Side-chain preferences of a nanobody against an archaeal winged helix-turn-helix regulator

The surface covered by the binder consisted mainly of the exposed face of a helix and the strand beside it, where aromatic and aliphatic side chains lay among charged ones. It belonged to a winged helix-turn-helix transcriptional regulator from Archaea, and the binder was a nanobody. All structures and binding outcomes described here were computed predictions, and none was measured experimentally.

Target sequence, possibly one domain of the protein: MKSHSVKRGENRDREILKYLAEQDWPVTTEMVAEKLGVSWNTAQTRLYKLMAEGKVRGRRVGRQNQWILSKNAKVDI

Starting nanobody: EVQLVESGGGLVQPGGSLRLSCAASGFTSDNALMSWVRQAPGKGLEWVSYIVVPSGFTNYADSVKGRFTISRDNSKNTLYLQMNSLRAEDTASYYCARYDFGEVPEPVWGQGTLVTVSS

The predicted pose of the binder on its target:
């Protein structure tokens, strides 16, 4: 069985993917942090992990990163 | 034209070490996320580690934290994964992947290198 911190991170990952699936437009790391009730660093760390897994795509726009689901990211949604 | 080539896999005993390499060529951007992802036989993909370029920010899956180290040699365009204290459950094909942050990026994947940890 996974530790509490690993399980919490995986739950946050699923919540991020669900949130992005509900949006018609790219969202910022700040919007993800607000939606999940977590710090910016926590949201950014999870978004980088999801990007590394190929589940989200990100690009830098000005001083912010913007995020959308990858076209092949719907494994658990 | 763009290419990632992994190497360094092999057969190793539990508790042993290996260093994987991922040689990158053909990329024009230096603003990227690079990662190691593994796939155990008959299983899905499992993220292992990433490094953000150029900042050098890193992160690790809990299952490998403290045992694996991701690093990059800027002068050789090479990503590394140092794997210490290897366990049977680390047996997998290890893939290197790169996301460029320029335009809407598609990931580039290498072919994989097999690591077998067996007594």
């Amino acid at each position: 069985m996974k530790s509490h911190s690993v399980k919490r991170g995986e739950n946050r990952d699923r919540e991020i993917l669900k949130y992005l699936a509900e949006q018609d437009w790219p969202v910022t790391t700040e919007m993800v942090a607000e939606k999940l009730g977590v710090s910016w660093n926590t949201a950014q760390t999870r978004l980088y992990k999801l990007m590394a897994e190929g589940k989200v795509r990100g690009r830098r726009v000005g001083r912010q990163n913007q995020w959308i689901l990858s076209k092949n990211a719907k494994v658990d949604i | 034209e763009v290419q990632l080539v992994e190497s360094g896999g092999g057969l190793v005993q539990p508790g042993g070490s290996l260093r994987l390499s991922c040689a990158a060529s053909g990329f024009t951007s230096d603003n990227a996320l690079m990662s190691w992802v593994r796939q155990a036989p008959g299983k899905g993909l499992e993220w292992v580690s990433y490094i953000v370029v150029p900042s050098g920010f890193t992160n690790y899956a809990d299952s490998v934290k403290g045992r694996f180290t991701i690093s990059r040699d800027n002068s050789k365009n090479t990503l590394y994964l140092q794997m210490n204290s290897l366990r049977a459950e680390d047996t997998a094909s290890y893939y290197c992947a790169r996301y460029d942050f320029g335009e809407v990026p598609e990931p580039v994947w290498g072919q994989g290198t097999l690591v077998t940890v067996s007594s």

In the starting model, binder residues L33, Y50, V52, F57 and F101 gathered around Y48 on the target helix. From CDR3, Y99 and F101 met target M51, while V104 rested against target R57 in the strand. Each mutant was made from the best design so far, the incumbent, and compared with it.

Should F101D be adopted, the prediction ran, the target would be held more weakly. The phenylalanine had lain against target Y48, M51 and G58, and with aspartate the binder could not be placed reliably. A short, charged side chain was probably a poor substitute on this largely nonpolar patch.

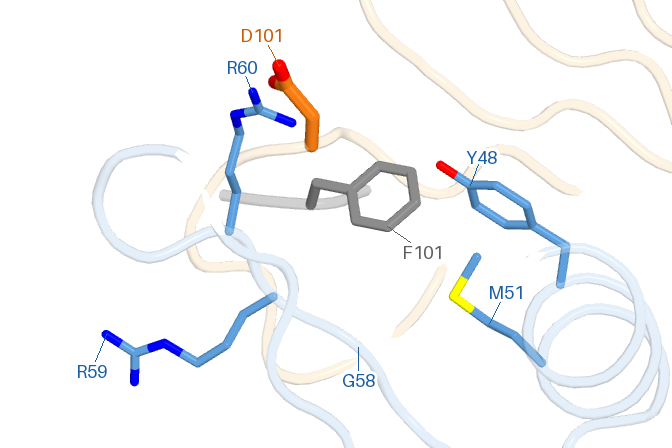
F101D is shown with target Y48, M51, G58, R59 and R60, with the old side chain in gray, the new one in orange and target residues in blue. Dashes in these pictures mark polar contacts in a single prediction; the text goes by what most predictions agree on, which may be fewer bonds.

Predicted affinity after L33F/Y50N was reduced. Binder L33 had touched target Y48 and A52, while Y50 had covered those residues and K49 and hydrogen-bonded to the target backbone at T45. No dependable complex emerged, so crowding at position 33 could not be distinguished from lost packing at position 50.

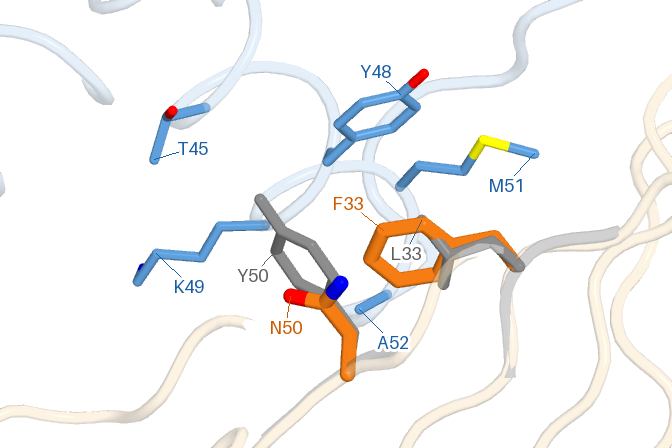
L33F/Y50N is laid onto the earlier design's pose, beside target T45, Y48, K49, M51 and A52.

P54W/V104F seemed, in the model, to enhance affinity greatly, and this mutant became the incumbent. In CDR2, proline had made no lasting contact, whereas tryptophan bridged target Y48 and R60. In CDR3, valine had reached only target R57, whereas phenylalanine spread over P26, R57, G58, R59 and I68, with a backbone hydrogen bond to R57. Nearby, binder F101 gained packing and a main-chain hydrogen bond with target R60, and binder E103 formed a salt bridge with target R59, although Y99 lost its bond to target M51. The larger rings plausibly covered unused surface and drew CDR3 against the strand, but neither was tested alone.

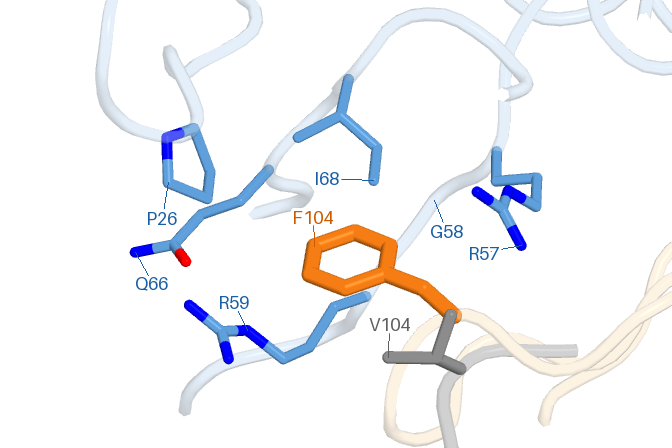
V104F is shown with target P26, R57, G58, R59, Q66 and I68.

When F101L was applied, contact with the target was predicted to weaken sharply. The binder's ring had by then been surrounded by target Y48, M51, G58, R59, R60, N65 and W67, and leucine yielded no credible binding arrangement. Since leucine is also hydrophobic, the site appeared to require the size and flat shape of a ring as well.

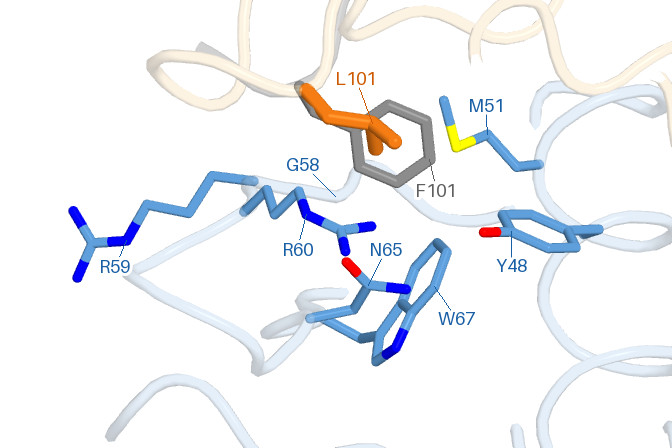
F101L is shown with target Y48, M51, G58, R59, R60, N65 and W67.

Y99L registered as a regression from the incumbent in predicted binding. Leucine still touched target M51 and A52, but gave up the tyrosine's contact with G54 and its hydrogen bond to the A52 backbone. Binder L33 also parted from target A52, binder F57 from target Y48, and F101 lost its main-chain bond to target R60. A polar group here may have helped to seat the surrounding interface.

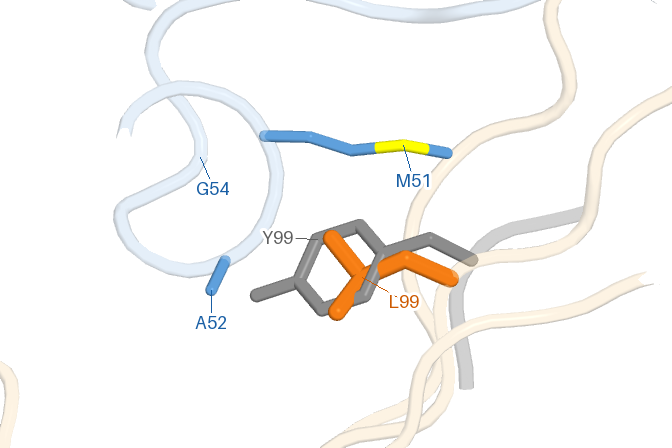
Y99L is shown with target M51, A52 and G54.

Were F57V/D100F adopted, the target was expected to be held more weakly. Valine no longer reached target Y48, and phenylalanine at position 100 merely grazed target M51 and G58, as aspartate had. Hydrogen bonds from binder Y50, Y99 and F101 to the target backbone also disappeared. The pair apparently removed a useful ring and added one with little to lie against.

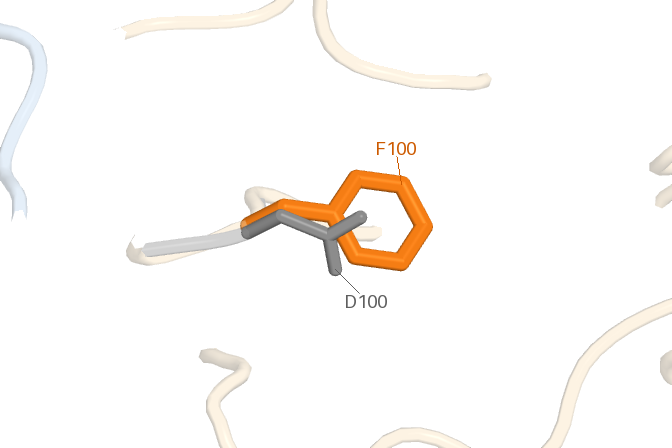
D100F is shown with no target residue near enough to be drawn.

Computed affinity after Y50W/F104W was greatly reduced. Binder Y50 had sat on the target helix and F104 on the patch around target R57 and I68, and the mutant could not be positioned with confidence. Either tryptophan may have been too bulky for a site already occupied by a smaller ring.

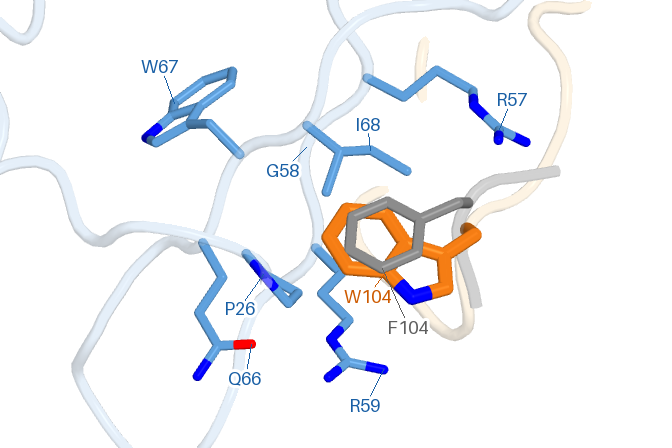
F104W is shown with target P26, R57, G58, R59, Q66, W67 and I68.

Y99N appeared to enhance predicted affinity and was carried forward. Asparagine gave up contact with target A52 and G54, kept it with M51, and hydrogen-bonded to the backbone of M51 in place of A52. Binder D62 and F104 gained contact with target V6 and W67, respectively, while binder F57 left target Y48. Set beside the leucine result, this suggested that a compact polar side chain suited the backbone exposed at the end of the helix.

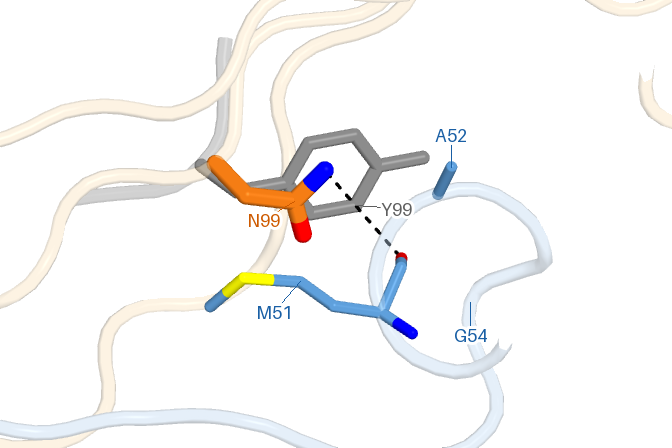
Y99N is shown with target M51, A52 and G54.

With S35Q/G102I applied, the modelled hold on the target weakened severely. Binder S35 had rested on target A52, and G102 had only brushed target G58 and R59. The mutant gave no trustworthy structure of the complex. Glutamine may have lacked room, or isoleucine may have prevented a loop conformation open to glycine.

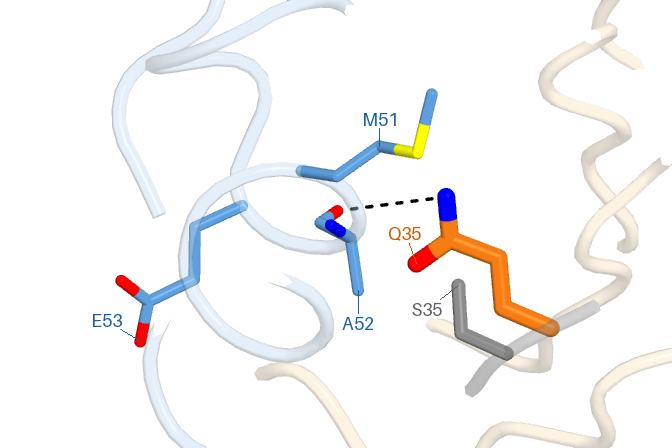
S35Q is shown with target M51, A52 and E53.

Y50L/P105D marked a predicted improvement on the incumbent and replaced it. Leucine lay against target Y48 and A52, forgoing the tyrosine's contact with K49 and its bond to T45. Binder D105 scarcely met target R57 and G58, though its charge may have complemented this arginine-rich strand. Binder F57 settled onto target T45 and Y48, and F104 gained a main-chain bond with target G58, while binder N31 and S35 lost their packing on target R60 and A52, respectively. The gain could not be assigned to either change alone.

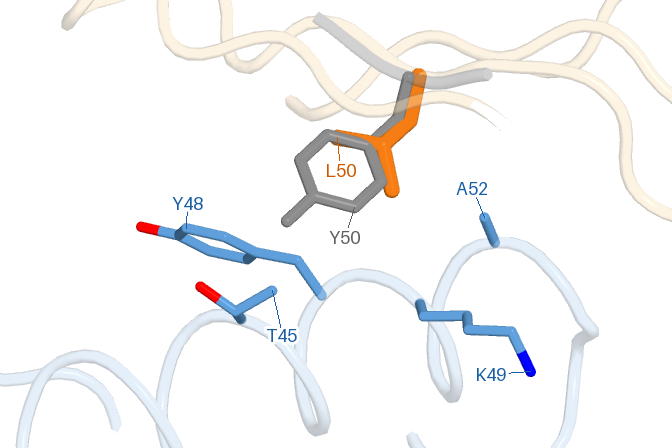
Y50L is shown with target T45, Y48, K49 and A52.

Should N99L/F101E be adopted, the model indicated, the target would be held far more weakly. Binder N99 had touched target M51, and F101 had filled the site between helix and strands. No reliable pose was found, in keeping with the earlier setbacks from leucine at position 99 and an acid at position 101.

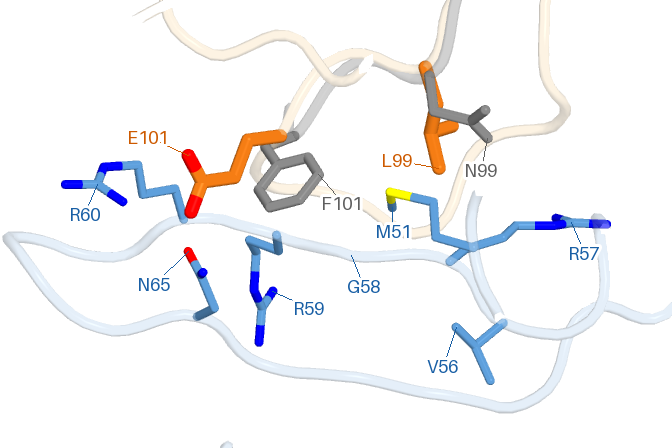
N99L/F101E is laid onto the earlier design's pose, beside target M51, V56, R57, G58, R59, R60 and N65.

Predicted affinity after S35T/F57I was much reduced. Threonine made fuller contact with target A52, but binder L33 lost its own, and isoleucine failed to keep the ring's contacts with target T45 and Y48. New packing of binder E103 on target R59 did not compensate. Displacement of L33 and loss of the ring could both have contributed.

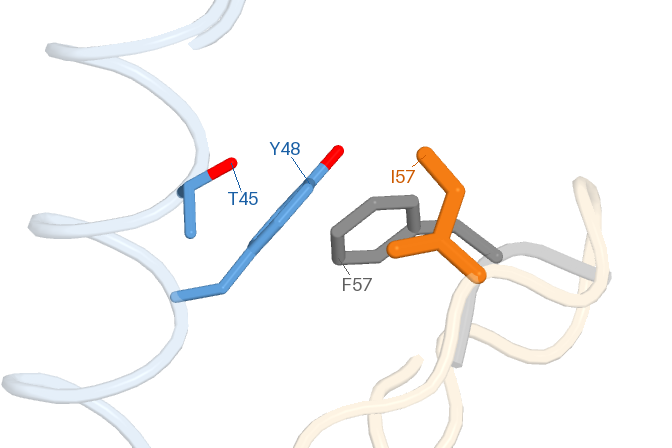
F57I is shown with target T45 and Y48.

F57S/G102Q seemed to diminish the computed affinity. Serine made no stable contact where phenylalanine had covered target T45 and Y48, and glutamine, like glycine, only skimmed target G58 and R59. The missing ring offered the simplest explanation, although a cost from replacing the glycine could not be excluded.

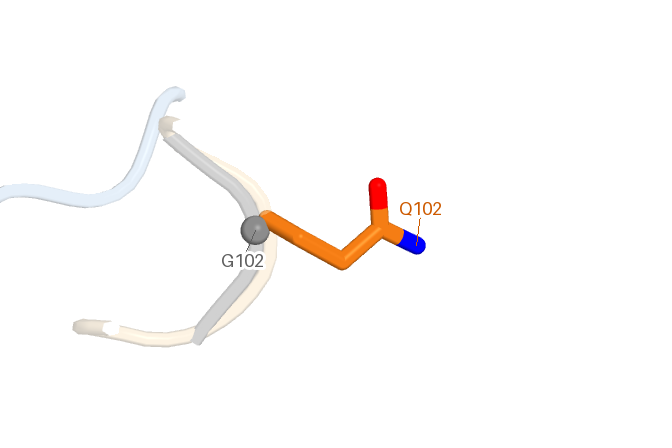
G102Q is shown without target residues, none being close enough to draw.

When N99I was applied, binding was expected to weaken. Both side chains lay against target M51, so the contacts did not explain the difference. The result nevertheless agreed with Y99L in disfavoring an aliphatic residue at this position.

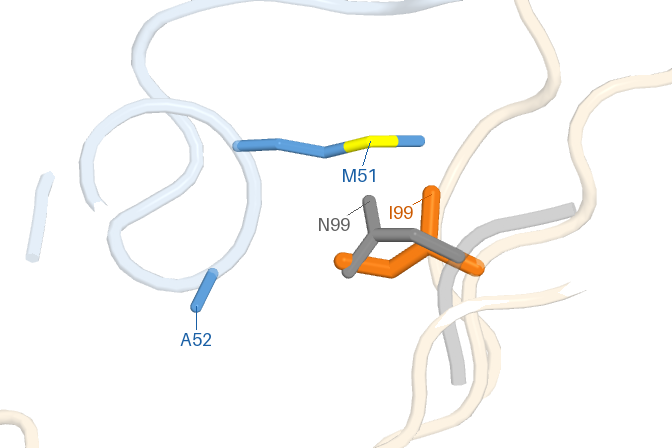
N99I is shown with target M51 and A52.

W54D/F57I counted as a step back from the incumbent in modelled binding. Aspartate formed a salt bridge with target R60 in place of the tryptophan's packing on Y48 and R60, and isoleucine again lost target T45 and Y48. Binder N31 gained contact with target R60, while binder W47 left target A52. The ion pair apparently could not offset the removal of both rings from target Y48.

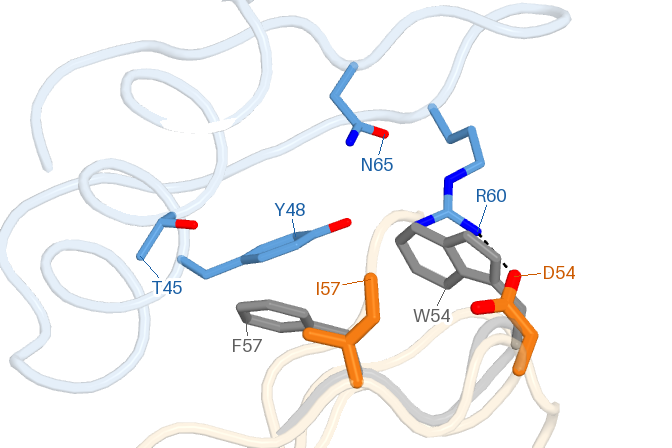
W54D/F57I is shown with target T45, Y48, R60 and N65.

Were D100S/F101Y adopted, the target was predicted to be held far more loosely. Serine remained marginal to the interface. Tyrosine touched target M51, G58, R59 and R60, but lost Y48, N65, W67 and the main-chain bond to R60. Binder F104 also lost its bond to target G58, although S35 regained target A52. The added hydroxyl may not have fitted the site, though binder D100 might also have supported the loop.

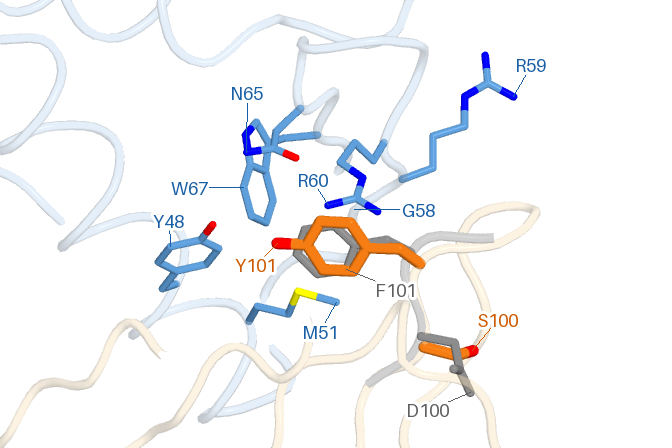
D100S/F101Y is shown with target Y48, M51, G58, R59, R60, N65 and W67.

Predicted affinity after F57Y was essentially unchanged, and the incumbent was retained. Tyrosine preserved the contact with target Y48 and exchanged packing on T45 for a hydrogen bond. The shared ring seemed to be what mattered, with the hydroxyl tolerated at no clear gain.

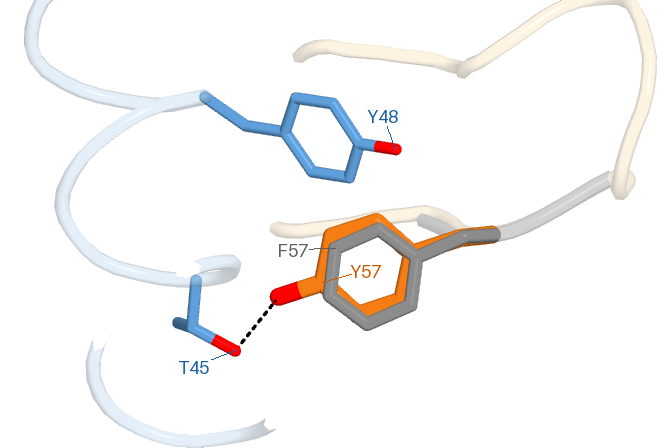
F57Y is shown with target T45 and Y48.

The best design overall carried Y50L/P54W/Y99N/V104F/P105D. It was predicted to bind far better than the starting nanobody, through a confidently modelled interface.

Final sequence: EVQLVESGGGLVQPGGSLRLSCAASGFTSDNALMSWVRQAPGKGLEWVSLIVVWSGFTNYADSVKGRFTISRDNSKNTLYLQMNSLRAEDTASYYCARNDFGEFDEPVWGQGTLVTVSS

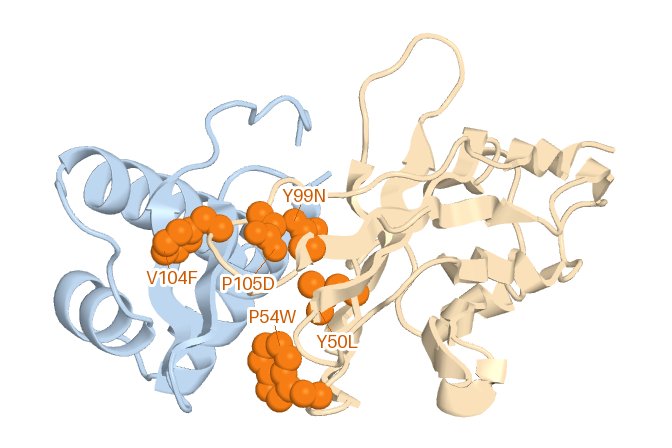
The whole final complex is shown with the target in pale blue, the binder in pale orange and the side chains that differ from the start as orange spheres.

Taken together, the predictions favored a binder that enclosed target Y48 and laid CDR3 along the strand from target R57 to R60. The clearest preference was for phenylalanine at binder position 101, between helix and strands. Tryptophan at 54 and phenylalanine at 104 jointly brought the largest gain. Position 57 was best served by phenylalanine or tyrosine, and position 99 by the small, polar asparagine. Leucines at 33 and 50 covered the helix in the best design, while binder E103 and E106 paired with target R59 and R57.

The predictions disfavored leucine or an acid at binder position 101 and aliphatic residues at 99. On the less certain evidence of paired changes, they also argued against tyrosine at 101, removal of the rings at 54 and 57, tryptophan at 50 or 104, and enlargement of S35 or G102.